Recognition of an Aha1-like domain by a helical minibinder

The target was an Activator of Hsp90 ATPase homologue 1/2-like C-terminal domain-containing protein from Ignavibacteria, or possibly one domain of it.

Target sequence: MSNELIVKKEIILNAAPAEVWDALTNPEKTKFYMFNCKVVTDWKVGSPIVWEGAEDGKEYVKGNVLKFEKDKLLEYITFDPNSVTKDDPDNHLSVNMQLVPEGNKTLLKITQGDFSKISDAQKRYDETILGWEYALGGLKKLIDG

Starting minibinder, 63 residues: MKKKKSKNPDEFKDFEEFVEKVLEIRKDDEDDDDLPELFLEDFGAPPEYGEIIEKVYKRYKKQ

Predicted starting complex, target first:
């Protein structure tokens, strides 16, 4: 049995996949629920992705796009550009977001990990669960009202 | 678009509760004085969230 630490979150949103997709990929919407950060990328596989502070312009998270299937699935790796270990692939985490249509609604599935190889693994895993709970609460308010 | 209006108390309370839960996870760390900075680095939060985190940290530390 592996000792993987992978965050898994799901939420039902009262909108069609295209509207949810826009909220996930539009930098002017992400700032309202992702800690005031804009997602900056051209969404081409292999291209850089940056989570940029909406007011200070600072790059808080960087990575590369791994998958982009409009209205269905996106995936990217992340690293902290200010960390002394930023270039070590073992300290990179992947984020996967999958949209599943459910009638007039969308089931959003999110995974992030694997935290088991990074420093302070359990605490960072626990904090990330809390971070997604807060962020997804904001996303639900943005979409559902 | 104009600057955001003042947040209602319930919105601010949700973020403060989030911060308090994160601080509880880290309560046994050797360098308690570094928790606000480490928290900001882990979540990449902009400066205005840093002021909220510092406020909650001071309140939490006094408990």
């Amino acid at each position: 049995m592996s000792n993987e630490l992978i965050v898994k979150k799901e939420i039902i949103l009262n909108a069609a996949p295209a509207e949810v997709w826009d909220a996930l990929t539009n930098p002017e919407k992400t700032k309202f629920y992702m800690f005031n950060c804009k997602v900056v990328t051209d969404w081409k596989v292999g291209s850089p992705i940056v989570w940029e502070g909406a007011e200070d312009g600072k790059e808080y998270v960087k990575g590369n796009v791994l998958k982009f299937e409009k209205d269905k699935l996106l995936e990217y790796i992340t690293f902290d550009p200010n960390s002394v270990t930023k270039d070590d692939p073992d300290n990179h985490l992947s984020v996967n977001m999958q949209l599943v249509p459910e009638g007039n609604k969308t089931l959003l599935k999110i995974t992030q990990g694997d935290f088991s190889k990074i420093s302070d693994a359990q605490k960072r895993y626990d904090e990330t669960i809390l971070g997604w709970e807060y962020a997804l609460g904001g996303l639900k308010k943005l979409i559902d009202g | 678009m104009k600057k955001k209006k003042s947040k209602n108390p319930d919105e601010f309370k949700d973020f403060e509760e989030f911060v308090e839960k994160v601080l509880e996870i880290r309560k046994d760390d050797e360098d308690d004085d570094d928790l606000p900075e480490l928290f900001l680095e882990d979540f990449g939060a902009p400066p205005e969230y840093g002021e909220i985190i510092e406020k909650v940290y001071k309140r939490y530390k006094k408990q």

The target's site combined a hydrophobic patch, formed by Phe35, Leu130, Gly131 and Tyr134, with a charged stretch containing Asp120, Lys123, Arg124 and Glu127. The binder's first helix spanned both, while its second and third helices approached the target loop bearing Phe35 and Asn36.

Binding was never measured, and all structures and outcomes here were computed. Each trial altered the best design so far, called the reference, and mutations were carried forward only where stated.

Trial 1 combined Lys21→Leu, Arg26→Glu and Phe43→Leu, and the variant was predicted to bind worse. It could not be placed reliably on the target. In the reference, binder Arg26 formed salt bridges from the first helix to target Asp120 and Glu127, so reversing its charge may have brought repulsion, although the other mutations could also have contributed.

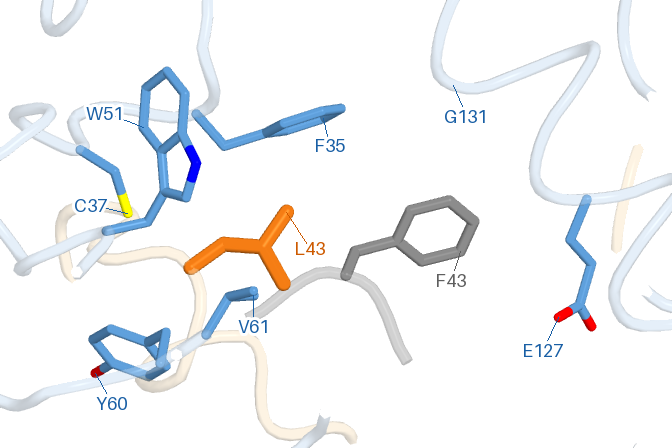
Phe43→Leu overlaid on the reference pose near target Phe35, Tyr60 and Glu127, with the old side chain gray, the new one orange and target residues blue. Throughout, dashed lines are the polar contacts of just the one model drawn; the text goes by what most predictions agree on, which may be fewer bonds.

Trial 2, Asp10→Glu with Asp32→Glu, left the modelled interaction about the same. Neither loop position touched the target consistently before or after, and both kept their negative charge.

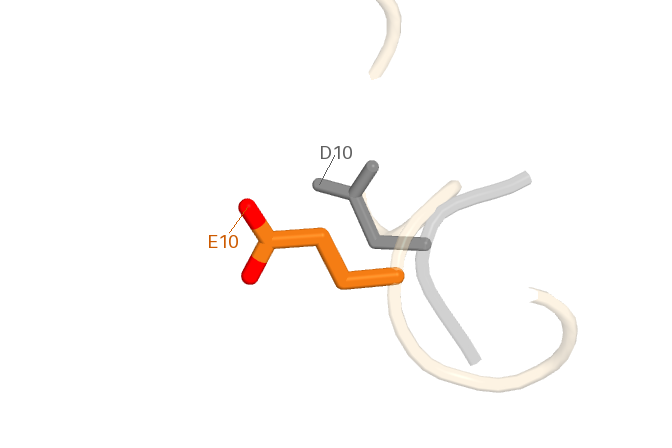
Asp10→Glu, with no target residue near enough to be drawn.

With Ile25→Val, Phe43→Arg and Glu48→Phe in trial 3, the modelled interaction became weaker. Binder Ile25 had rested against target Lys123, Asp126, Glu127 and Leu130, and binder Glu48, in the third helix, had hydrogen-bonded to target Asn36. Valine offers less surface, phenylalanine cannot make that bond, and arginine put charge at a packing position, but no dependable complex emerged to distinguish these explanations.

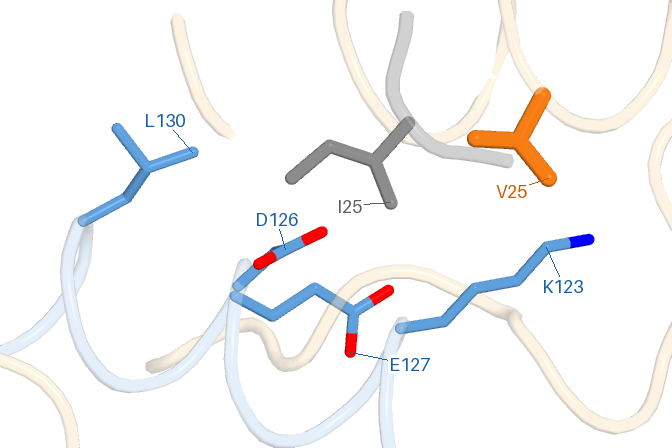
Ile25→Val overlaid on the reference pose beside target Lys123, Asp126, Glu127 and Leu130.

Trial 4 introduced Phe15→Leu and Pro46→Ile, with little change in predicted binding. In the first helix, the smaller leucine kept contact with target Tyr134 but lost target Phe35. The binder's loop position 46 meanwhile moved from target Asn36 onto that same phenylalanine, so one hydrophobic contact may have compensated for another.

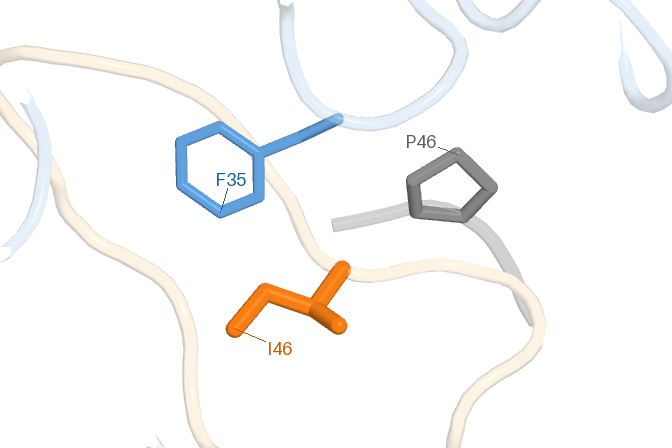
Pro46→Ile beside target Phe35, with the old binder overlaid on the new pose.

Predicted binding also held level in trial 5, which made Glu41→Phe and Phe43→Ile in the second helix. Binder Glu41 had only grazed target Asp80, whereas binder Phe43 had lain against target Phe35 and Glu127. The variant's placement was uncertain, so contacts could not explain the tolerance.

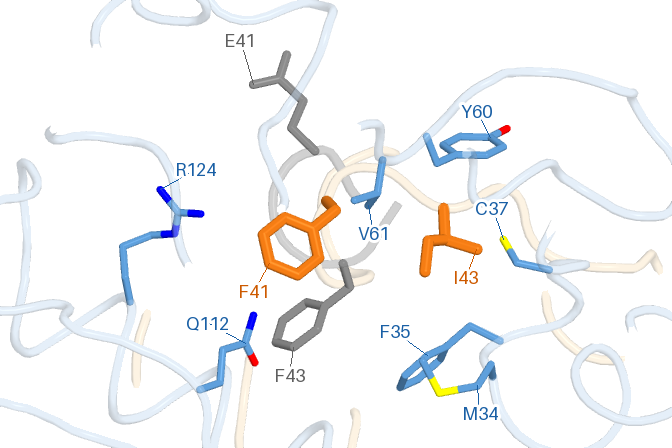
Glu41→Phe and Phe43→Ile near target Phe35, Tyr60 and Arg124.

Trial 6 placed Pro47→Arg and Tyr49→Glu in the third helix, and the modelled interaction was essentially unchanged. Position 47 loosened its contact with target Asp56, and position 49 lost a faint one with target Phe35. The binder shifted, bringing its Phe12 against target Glu133 and Tyr134 while breaking the salt bridge from its Asp14 to target Lys141, perhaps an even exchange.

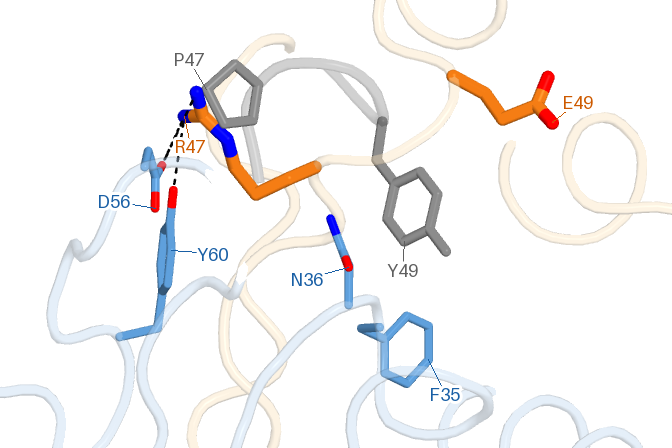
Pro47→Arg and Tyr49→Glu with target Phe35, Asn36, Asp56 and Tyr60.

In trial 7, Phe43→Leu and Gly44→Asp gave a variant predicted to bind about as well as the reference. The leucine made no lasting contact, but the new loop aspartate settled against target Tyr60, which glycine had merely brushed. This tolerance hinted that Phe43→Leu had not been the main liability in trial 1.

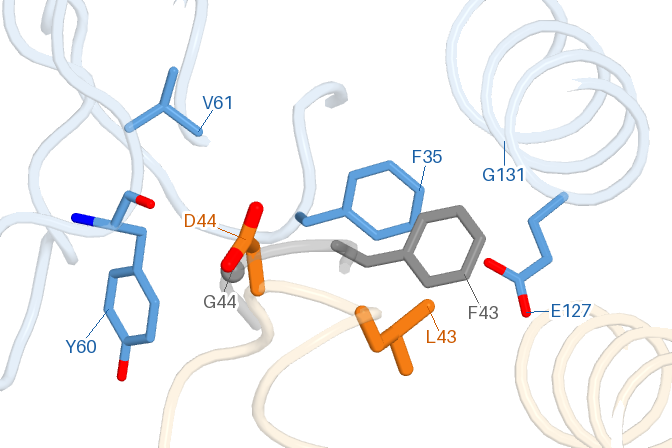
Gly44→Asp and Phe43→Leu near target Phe35, Tyr60 and Glu127.

Trial 8 paired Asp42→Ala with Phe43→Ile and made no appreciable difference to predicted binding. Binder Asp42 had formed a salt bridge with target Arg124 while lying close to the like charge of target Glu127. Alanine may have removed attraction and repulsion together, though the new complex was too uncertain to confirm this.

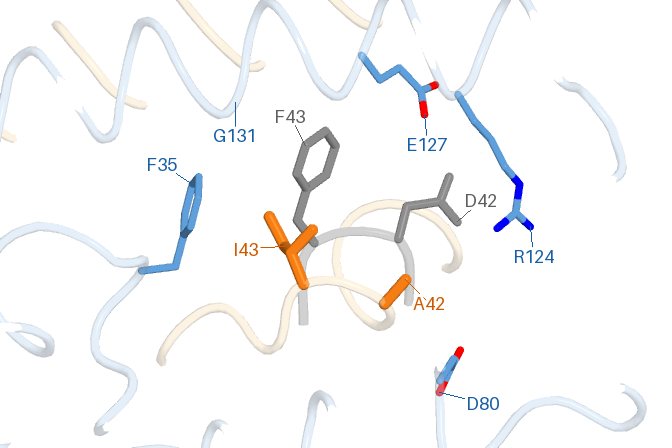
Phe43→Ile and Asp42→Ala overlaid on the reference pose near target Phe35, Arg124 and Glu127.

Arg26→Lys and Ala45→Gly weakened the modelled interaction in trial 9, and no reliable binding geometry was found. Lysine keeps the positive charge but lacks the broad guanidinium group that had bridged target Asp120 and Glu127. Glycine may also have loosened the binder loop where alanine had skimmed target Tyr60. Either mutation could have been responsible.

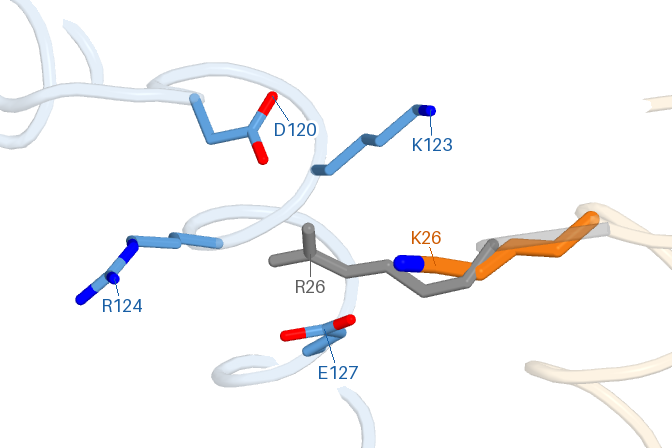
Arg26→Lys overlaid on the reference pose among target Asp120, Lys123, Arg124 and Glu127.

Trial 10 altered the first helix with Asp14→Asn, Phe18→Met and Ile25→Ser, and the result was predicted to bind worse. Binder Phe18 had covered target Phe35, Leu130, Gly131 and Tyr134. Losing that ring, the isoleucine's hydrophobic bulk and the charge paired with target Lys141 plausibly undermined the helix's fit, but the variant's position remained unresolved.

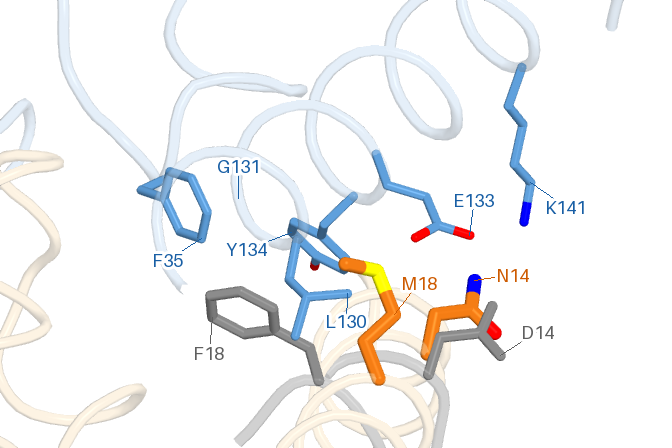
Phe18→Met and Asp14→Asn near target Phe35, Leu130, Tyr134 and Lys141.

Trial 11 made the single mutation Ala45→Ile, and the modelled interaction became much stronger. Where alanine had hardly reached target Tyr60, isoleucine pressed against target Phe35. The binder shifted, so that its Leu40 met target Phe35, Glu127 and Gly131, while its Lys21 and Pro46 left target Leu130 and Asn36, respectively. The branched side chain probably helped bury the target's aromatic ring. This variant became the reference.

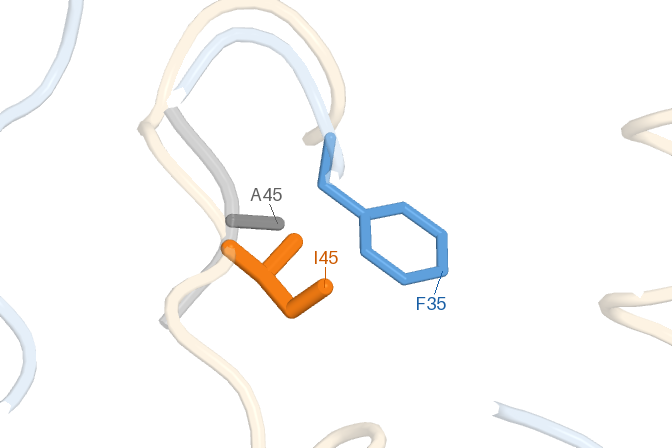
Ala45→Ile beside target Phe35.

Lys2→Phe and Asp29→Glu, in trial 12, were together predicted to improve binding. Binder position 2 stayed clear of the target, and loop position 29 kept its salt bridge to target Lys123. Elsewhere, binder Asp14 gained contact with target Tyr134 and binder Lys21 regained target Leu130, while binder Arg26 lost its bridge to target Asp120. Glutamate's longer reach may have let the first helix resettle, but neither mutation was tested alone. Both were carried forward.

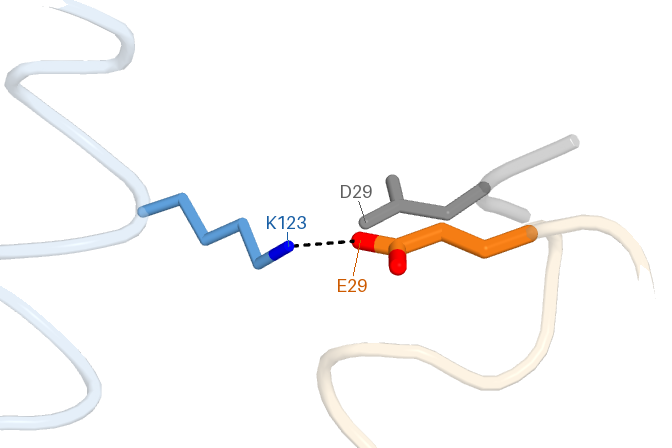
Asp29→Glu beside target Lys123.

Trial 13 brought Glu29→Arg, Ile45→Phe and Glu48→Asn, and the variant was predicted to bind far worse. Arginine forfeited the salt bridge to target Lys123, and asparagine lost the hydrogen bond to target Asn36. The new ring reached target Phe35 and Tyr134, but the binder moved and its Phe15 came off target Phe35. Lost polar pairings and a bulkier loop residue may both have mattered.

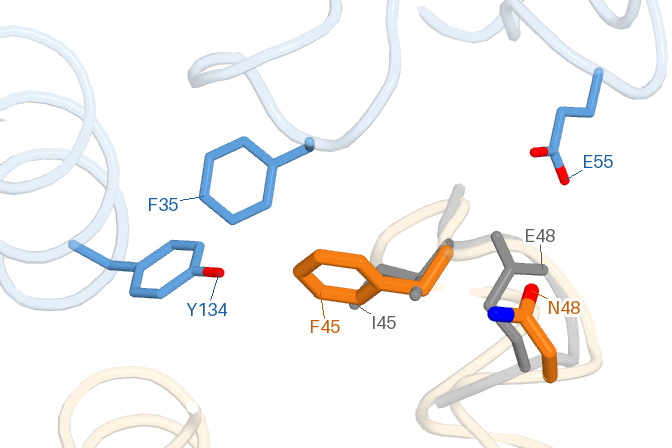
Ile45→Phe and Glu48→Asn near target Phe35, Glu55 and Tyr134, with the old binder overlaid on the new pose.

The modelled interaction weakened with Glu11→Leu and Glu48→Val in trial 14. Binder position 11, previously out of contact, made only glancing approaches to target Tyr134 and Lys141. Valine could not hydrogen-bond to target Asn36, and binder Pro46 slipped off target Phe35. These losses apparently outweighed any relief from removing a negative charge near target Glu55.

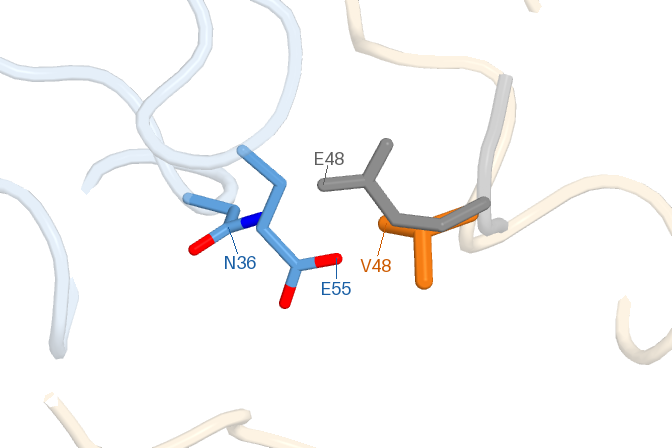
Glu48→Val with target Asn36 and Glu55.

In trial 15, Phe15→Tyr, Ile25→Leu and Arg26→Leu made predicted binding much worse. The mutations added a hydroxyl at the hydrophobic patch, reshaped the side chain lying on target Leu130 and removed the charge paired with target Glu127. Without a trustworthy model of the complex, their shares could not be assigned.

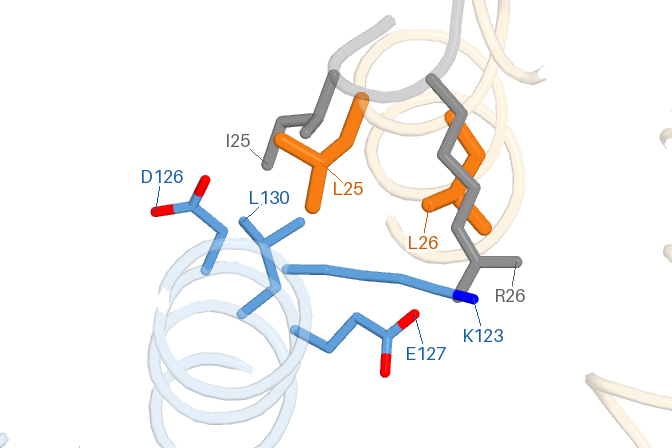
Ile25→Leu and Arg26→Leu with target Lys123, Asp126, Glu127 and Leu130.

Trial 16 tested Arg26→Gln alone, and the modelled interaction became far weaker. The salt bridge to target Glu127 gave way to a hydrogen bond. Other contacts rearranged, but new salt bridges from binder Glu41 and Asp42 to target Arg124 did not compensate. Together with the glutamate, lysine and leucine variants, this suggested a need for arginine's charge and possibly its shape.

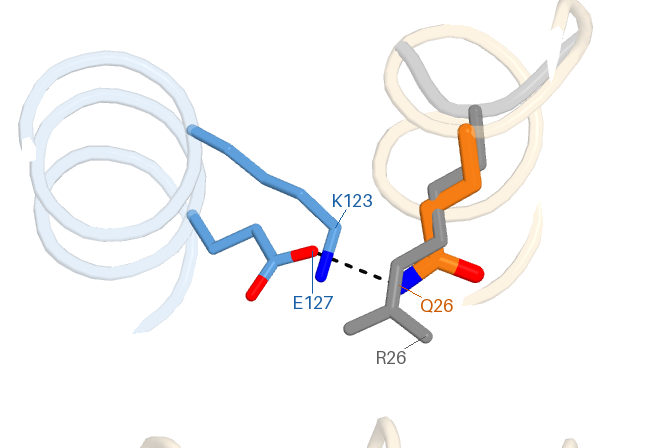
Arg26→Gln beside target Lys123 and Glu127.

Val22→Ile, Ile25→Val and Glu29→Asp followed in trial 17, and predicted binding fell sharply. Binder positions 22 and 29 kept their partners. Binder Val25 touched target Lys123 and Asp126 but no longer reached Glu127 or Leu130, and binder Tyr49 lost a hydrogen bond to the backbone of target Asn36. Poorer packing at position 25 was a plausible cause, consistent with its earlier replacements, though it was never changed alone.

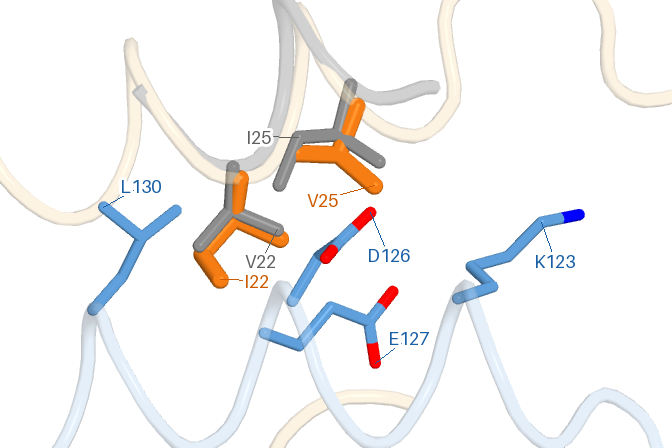
Ile25→Val and Val22→Ile with target Lys123, Asp126, Glu127 and Leu130.

Trial 18 changed the second helix with Leu38→His, Glu41→Arg and Asp42→Gln, and the variant was predicted to bind better. Histidine hydrogen-bonded to target Glu127, where leucine had made no regular contact. Arginine exchanged a marginal contact with target Asp80 for hydrogen bonds to target Asn82 and the backbone of target Pro81. Glutamine bonded to target Arg124, Glu127 and Thr128, and binder Arg26 recovered its bridge to target Asp120. Replacing acids near target acids with hydrogen-bond donors probably helped, although no single mutation could be credited. All three entered the reference.

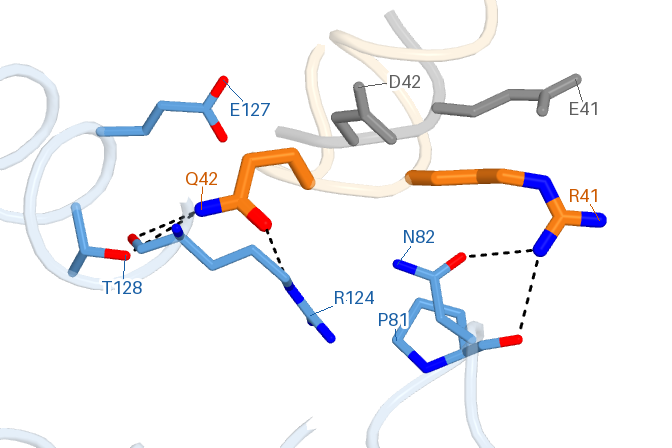
Asp42→Gln and Glu41→Arg with target Pro81, Asn82, Arg124, Glu127 and Thr128.

Glu48→Gly, alone in trial 19, greatly weakened the modelled interaction. The hydrogen bond to target Asn36 and the packing against target Glu55 disappeared, and binder Asp14, Leu40 and Pro46 lost contact with target Tyr134, Tyr60 and Phe35, respectively. Glycine may have destabilized the third helix, but loss of the Asn36 bond better fitted the other replacements tried here.

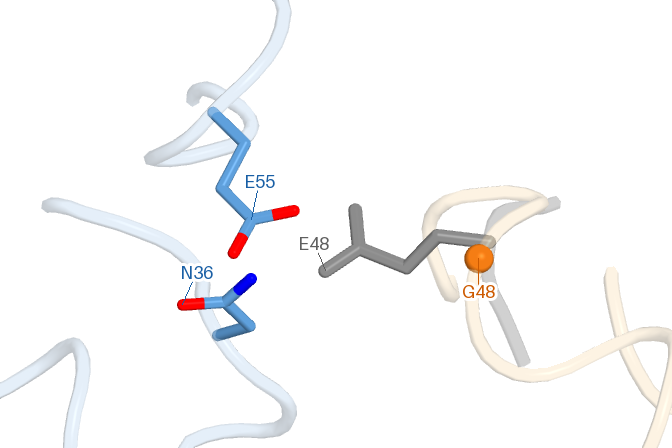
Glu48→Gly with target Asn36 and Glu55.

The best design overall came from trial 18 and carried Lys2→Phe, Asp29→Glu, Leu38→His, Glu41→Arg, Asp42→Gln and Ala45→Ile. Its interface was modelled with confidence, and it was predicted to bind far better than the starting design.

Final sequence: MFKKKSKNPDEFKDFEEFVEKVLEIRKDEEDDDDLPEHFLRQFGIPPEYGEIIEKVYKRYKKQ

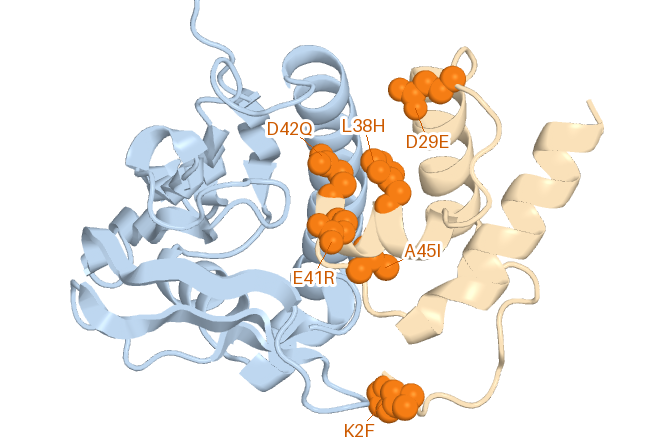
The final complex, with the target pale blue, the binder pale orange and side chains that differ from the start as orange spheres.

The predictions favored a binder that covered target Phe35, Leu130 and Tyr134 with hydrophobic side chains. Binder Phe15, Phe18 and Ile25 did this from the first helix, and isoleucine at loop position 45 gave the clearest gain. Around that core, they favored binder Arg26 facing target Asp120 and Glu127, and binder Glu48 reaching target Asn36, each supported by a single mutation. Combined mutations supported binder Glu29 opposite target Lys123, and hydrogen-bond donors at binder positions 38, 41 and 42 facing the target's Glu127, Arg124 and Asn82.

Binder position 43 tolerated leucine or isoleucine, and position 15 leucine, at least in the starting design. The changes to avoid were replacing binder Arg26 or Glu48, even though each lay near a like charge, and, less certainly, replacing binder Ile25 or Phe18, reversing the charge at position 29, or putting glycine or phenylalanine at position 45.